Q: What is the target, and where does the binder sit?

A: The target is a peptidoglycan-binding protein from an Oscillospiraceae bacterium, possibly just one domain of it. The binder, a nanobody, sits on a mostly helical surface of hydrophobic and charged side chains. All structures and binding effects described here are computed, not measured.

Q: The target sequence is: MIEVLKANGTPVRNLQTMLREINFFYNILPEVIVDGIFDEITKKAVMGFQKRFNLNETGEVDIITFEKIVEEYKRAINNENIS

The starting nanobody is: QVQLQESGGGLVQAGGSLRLSCAASGRTSDIESTGWFRQAPGKEREFVATIYRIPDVTYYTDSVKGRFTISRDNAKNTVYLQMNSLKPDDTAVYYCAALTGPGSSFFDPNNDLYWGQGTQVTVSS

The predicted pose of the binder on its target:
């Protein structure tokens, strides 16, 4: 939530957290550090996600990409409930 | 079913502020996310901002980042768009939309998507 209020666009920590949780479940993306910095590793993770889910592989988080990330994050956290 | 009603539009000078409201009624507990879109004359409707219930995150289009803030009051079933530092290019009819149901997308016609009727925002130079 705190990253939602940052002036420079999409809250990068929230994005990185969602991508990391998706990758824990699917193991399909580069390992992303949750540091709030949109770096090259974060961009490659977005591109990998876009490729896996048949989105335009831009490395930029447009609304369509963001919606799909949220959807897959919800699936990942629901499927991690056993352990 | 969900019904949405926008309000708060009007005429404002550049640099001014407006607060739009999107009041929801009906099966409001089914709403997964609420978004704002806008349509200027002769243009396609474009995405502005969205707020999700779970996870509790927001997303903004680049042209409004730092100027607009989306928020939600669950007790009133209302989503707000606070628009600051308004520019003439922000002139449009603003629509709110609600997604219900899991796996929903504003851009997938197979989802349960509900629209308001729009409110006009006019920013004069």

Numbering each chain sequentially, what touches what?

A: Binder F47, Y52, P55, V57, Y59 and F107 cover a patch around target I63, F66 and V70. Binder S105 and the F106 backbone hydrogen-bond to target E67, and binder E32 forms a salt bridge with target K74.

Q: What do the binder edits V57L, Y59W and F107S do?

A: Together they rank far worse than the start, with no reliable pose. Serine probably cannot replace the packing of F107 against target I63, I64 and E67, but this trial doesn't separate the edits.

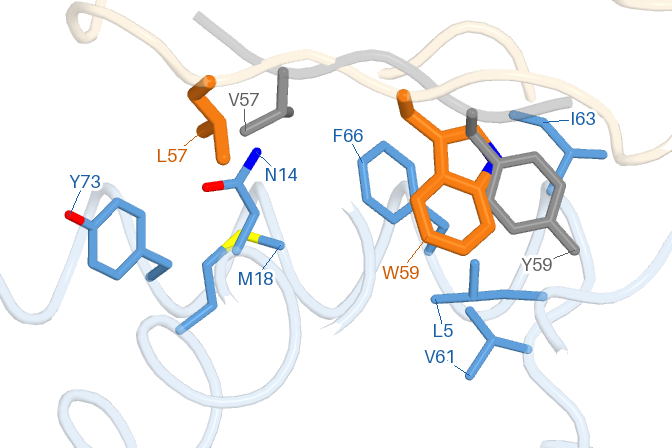
Y59W and V57L near target N14, M18, V61 and F66, with old side chains gray, new ones orange and target residues blue. In every panel, a dashed line is a polar contact in that particular model; some don't hold up in repeat predictions, and the text doesn't count them.

Q: What about Y59W with F107L?

A: This is a large predicted gain and becomes the running best. W59 keeps tyrosine's hydrogen bond to the target V61 backbone and trades target D62 and I63 for P11, V12 and L15, hydrophobic neighbors that may suit its larger ring. L107 retains only target I64. The pose shifts, bringing binder T50 against target I63 and F66. Neither edit alone can be credited.

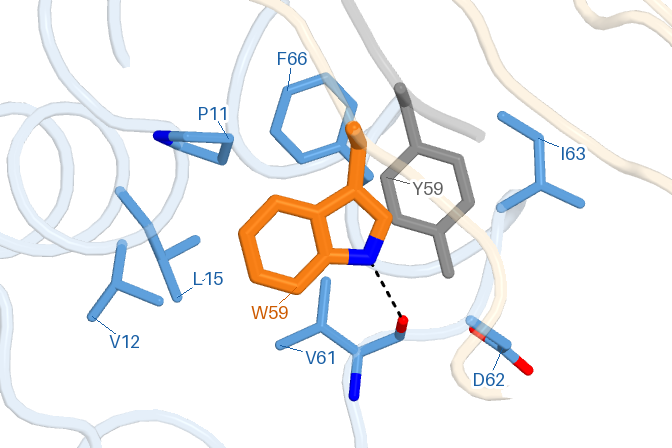
Y59W among target P11, V12, L15, V61 and F66.

Q: From there, how do Y52M and L107K fare?

A: They rank far worse, and the binder cannot be placed with confidence. Losing the ring against target F66 and V70 could be responsible, as could putting a charge beside target I64.

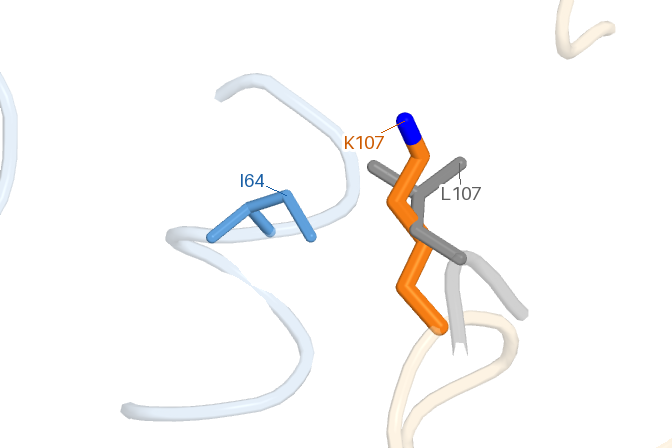
L107K beside target I64, overlaid on the earlier pose.

Q: And T50V?

A: It is predicted to be helpful and is carried forward. Both residues rest against target I63 and F66. Valine swaps a hydroxyl for a methyl at similar size, which probably suits these nonpolar neighbors.

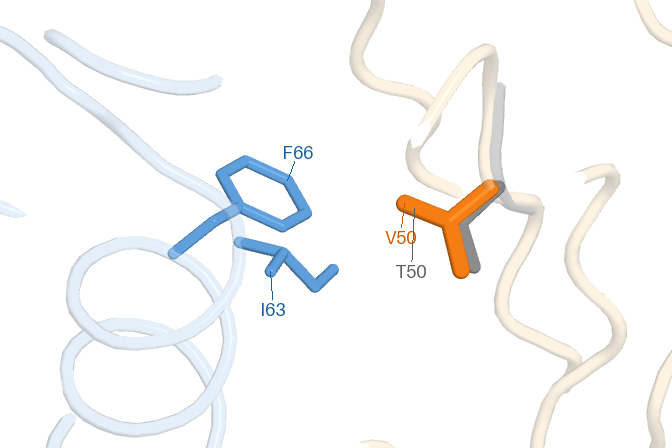
T50V beside target I63 and F66.

Q: What happens with P55G, F106R and L107Y?

A: The result is a large predicted loss, without a dependable pose. In the running best, P55 meets target L5, V70, Y73 and K74, while F106 and L107 cover target I63 and I64. Glycine's flexibility, arginine's charge or tyrosine's bulk could each disturb that fit.

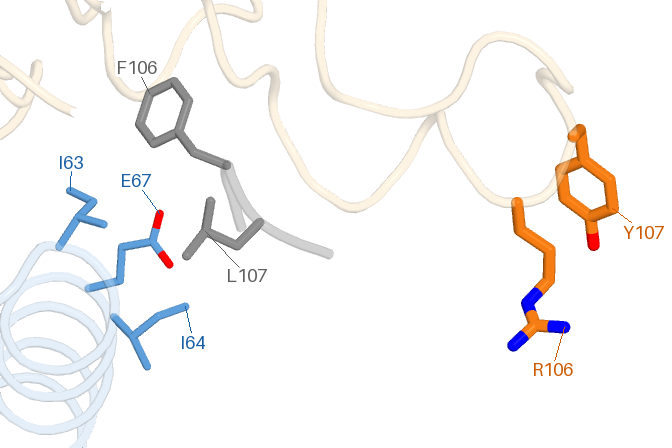
F106R and L107Y near target I63, I64 and E67, overlaid on the earlier pose.

Q: How does L99N do?

A: It ranks far worse. L99 only grazes target E67, and N99 has no consistent target contact. Yet the pose shifts: binder Y52 gains a hydrogen bond to target E67, while binder F47 and V50 leave target I63. The effect seems indirect, perhaps depending on the rest of the CDR3 loop.

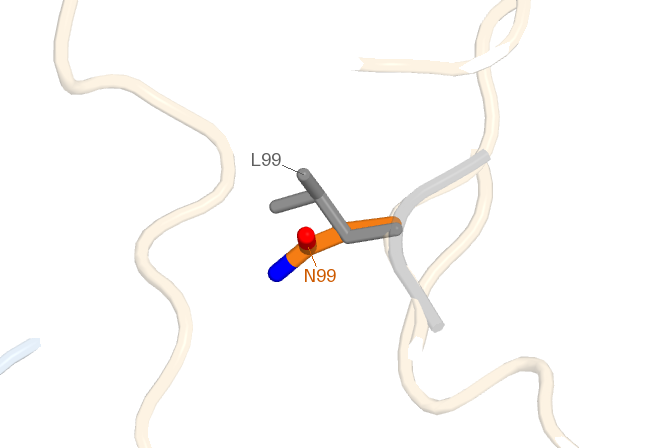
L99N, with the old binder overlaid on the new pose and no target residue close enough to draw.

Q: What about E32M, Y52D and F106I?

A: The set is predicted to be very harmful, and no trustworthy pose emerges. Methionine cannot keep the salt bridge to target K74, aspartate brings charge toward target F66 and V70, and isoleucine replaces a ring against target I63. Any of these may contribute.

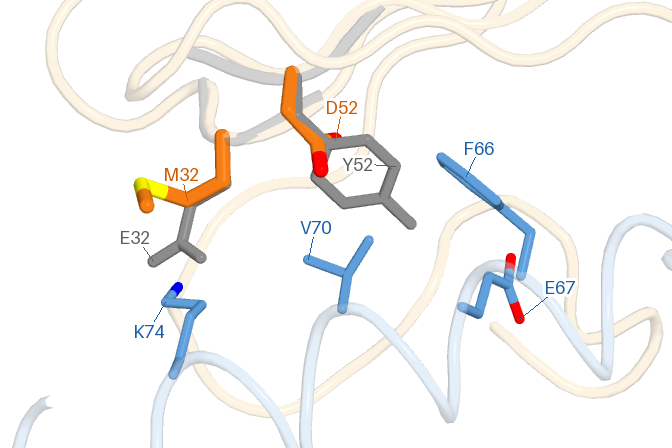
Y52D and E32M near target F66, E67, V70 and K74, overlaid on the earlier pose.

Q: And V50F, S105K and L107F?

A: These rank far worse, leaving the pose uncertain. All three enlarge side chains at the interface, so crowding is plausible. Lysine might complement target E67 in charge, but it replaces serine's short hydrogen-bonding side chain.

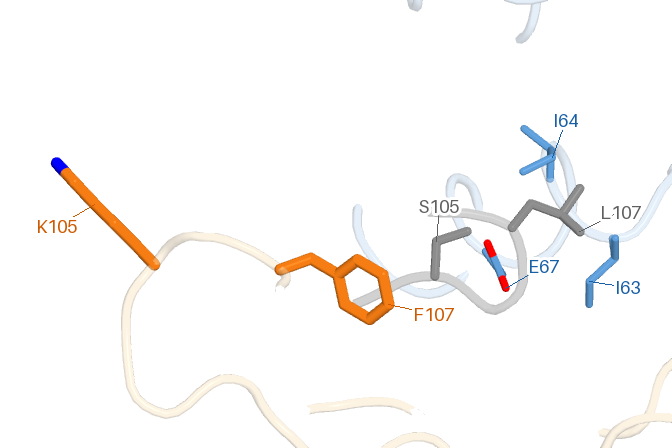
L107F and S105K near target I63, I64 and E67, overlaid on the earlier pose.

Q: What does F106L do alone?

A: It brings a large predicted loss, with no reliable placement. F106 contacts target I63 and hydrogen-bonds to target E67 through its backbone. Leucine has the same backbone and is also hydrophobic, so the ring's size or shape appears to matter.

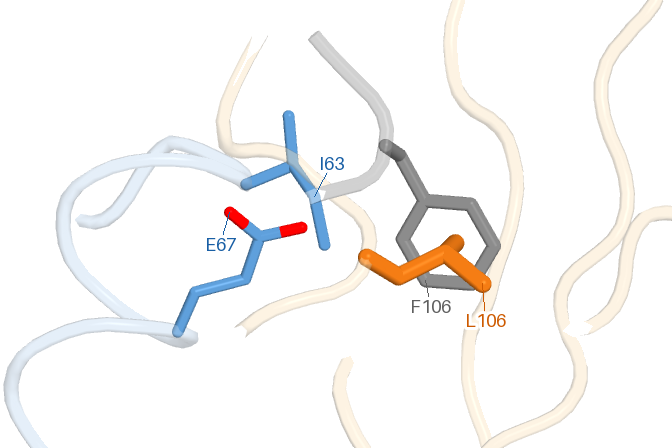
F106L near target I63 and E67, overlaid on the earlier pose.

Q: How about E32Q, V50A and I54L?

A: This trial ranks far worse. Q32 loses the salt bridge to target K74, and A50 loses target I63 and F66. In the shifted pose L54 reaches target I77, but binder W59 leaves target P11, V12 and L15. The new contacts apparently fail to compensate.

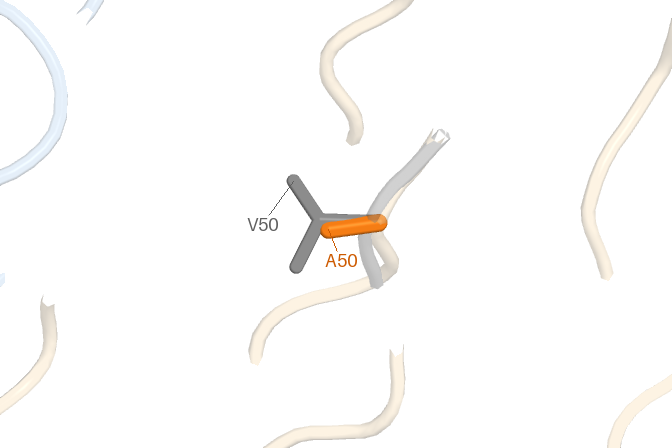
V50A, with the old binder overlaid on the new pose and no target residue near enough to show.

Q: And I54L by itself?

A: It is predicted to be harmless, ranking about the same, and is not kept. Either side chain merely brushes target K74. That suggests the previous loss involves E32Q, V50A or both.

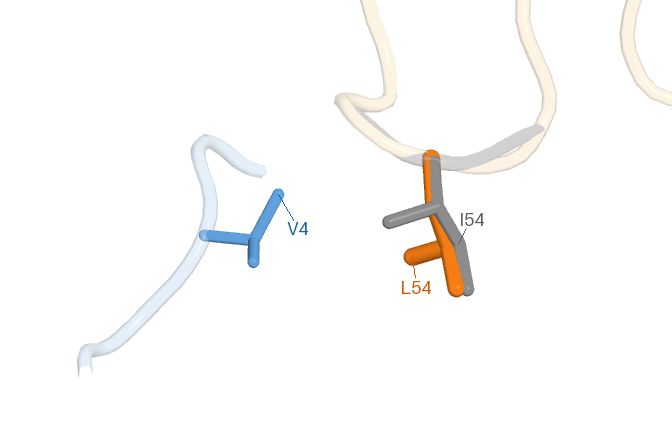
I54L with target V4.

Q: What comes of Y52F?

A: It is predicted to be very harmful, and the pose becomes unreliable. Phenylalanine keeps the ring that lies against target F66 and V70, dropping only the hydroxyl. Y52 shows no hydrogen bond to the target in the running best, so the contacts don't explain this.

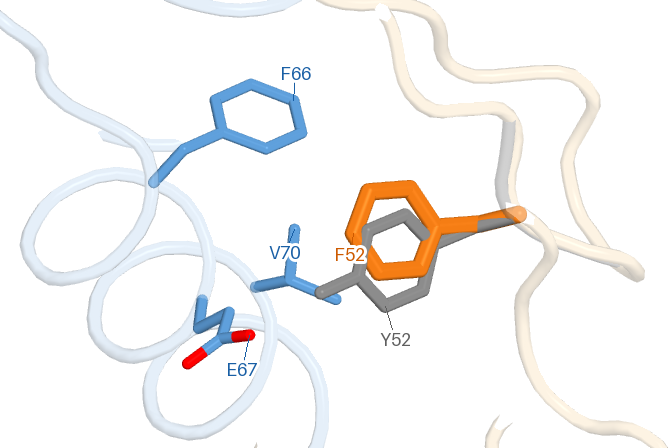
Y52F near target F66, E67 and V70, overlaid on the earlier pose.

Q: What about W59Y with S105Y?

A: The pair ranks far worse and has no convincing pose. Reverting to tyrosine may give up target P11, V12 and L15, while a bulky Y105 may disrupt the hydrogen bond to target E67.

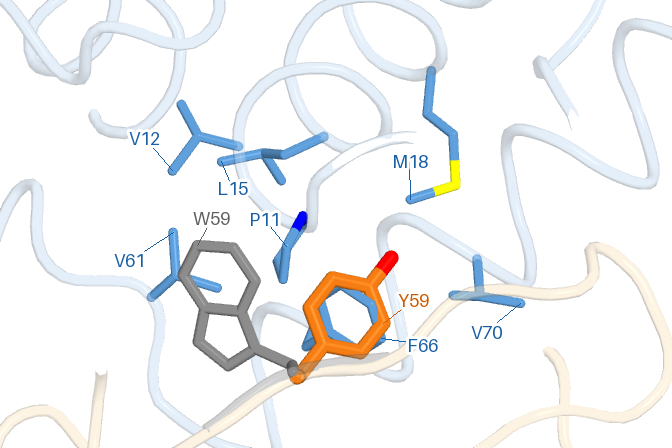
W59Y near target P11, V12, L15 and F66, overlaid on the earlier pose.

Q: And W59M?

A: That is a large predicted loss. M59 touches target V61, D62, I63 and F66, but loses P11, V12, L15 and the hydrogen bond to the V61 backbone. Methionine has neither a broad ring nor a side-chain donor, which suggests hydrophobicity alone is insufficient here.

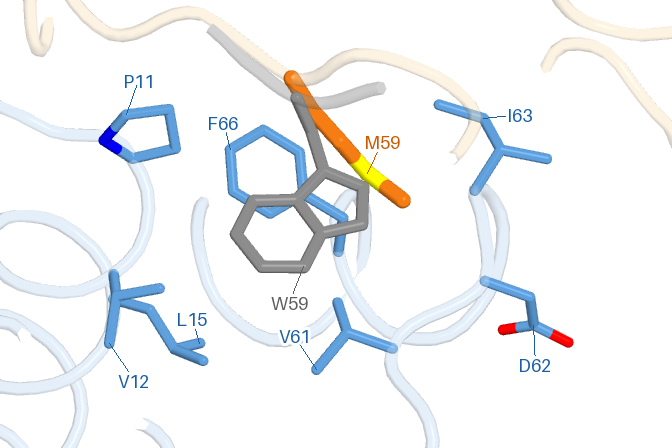
W59M among target P11, V12, L15, V61 and F66.

Q: What do V50A, Y52I and P55R do?

A: They rank far worse, and no dependable pose is found. Alanine offers less surface to target I63 and F66, isoleucine removes the ring against target F66 and V70, and arginine brings positive charge near target K74. Each could play a part.

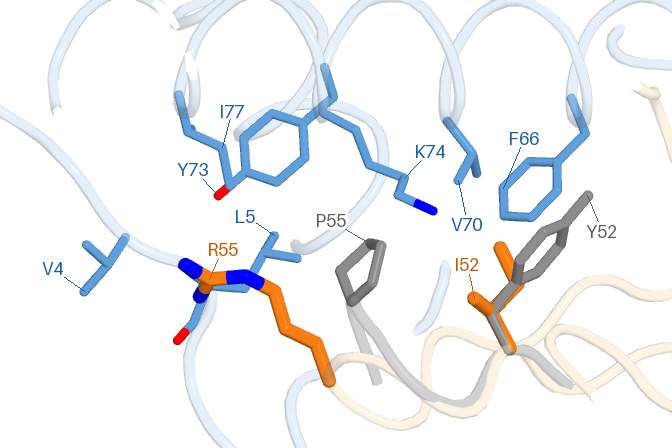
P55R and Y52I near target F66, V70, Y73 and K74, overlaid on the earlier pose.

Q: How does E32R fare?

A: It ranks worse. The salt bridge to target K74 disappears, as does the hydrogen bond from binder S105 to target E67. Arginine probably suits this spot poorly because it shares the lysine's positive charge.

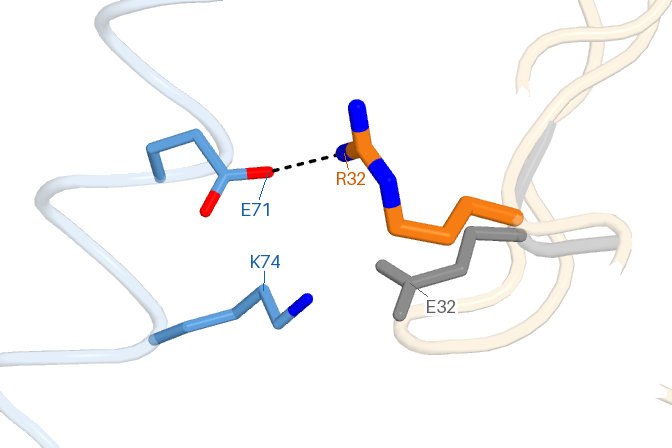
E32R near target E71 and K74.

Q: What about T58E, L99N and L113I?

A: Together they are a predicted gain and become the running best. E58 brushes target P11 and F66 as threonine does, and now also N14. Position 99 still only grazes target E67, and position 113 has no consistent contact either way. These light contacts don't explain the gain. Since L99N alone ranks far worse, its effect may depend on the accompanying edits.

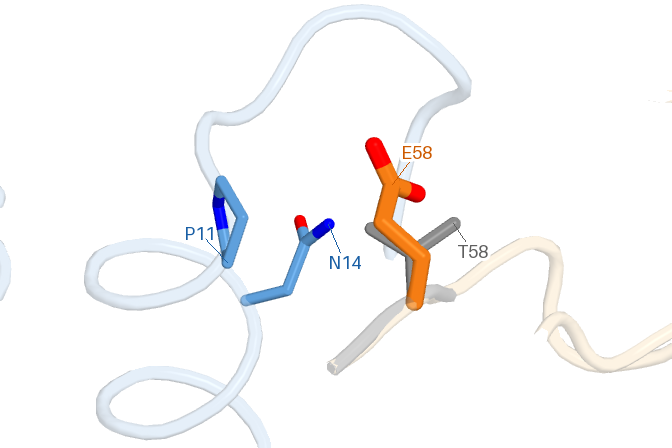
T58E near target P11 and N14.

Q: Which design ranks best overall?

A: The one carrying T50V, T58E, Y59W, L99N, F107L and L113I. It ranks far better than the start and has a confidently predicted interface. Its sequence is: QVQLQESGGGLVQAGGSLRLSCAASGRTSDIESTGWFRQAPGKEREFVAVIYRIPDVEWYTDSVKGRFTISRDNAKNTVYLQMNSLKPDDTAVYYCAANTGPGSSFLDPNNDIYWGQGTQVTVSS

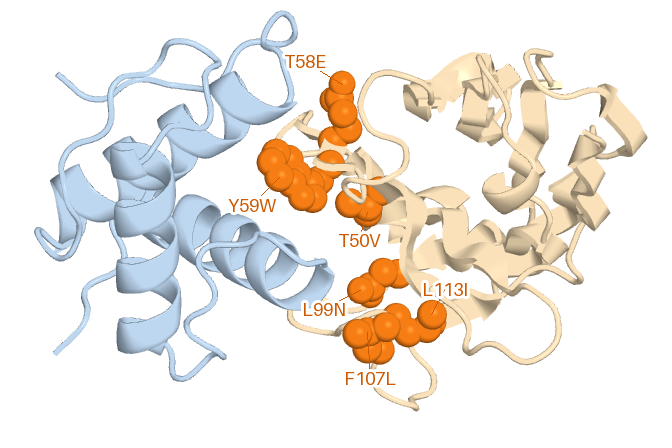
The whole final complex, with the target pale blue, the binder pale orange and side chains that differ from the start as orange spheres.

Q: So what does this target want from a binder?

A: The predictions favor closely fitted, largely nonpolar cover for target I63, I64, F66 and V70, supplied by binder F47, V50, Y52, P55, V57, F106 and L107. They favor tryptophan at binder 59, reaching target P11, V12 and L15 while hydrogen-bonding to the V61 backbone. Binder E32 provides a negative partner for target K74, and the small S105 and the F106 backbone hydrogen-bond to target E67.

They disfavor positive charge at binder 32, methionine at 59, and even the conservative edits Y52F and F106L. Shrinking or enlarging V50, adding bulk at 105, and polar or charged residues at 107 also look unfavorable, though those appear only alongside other edits.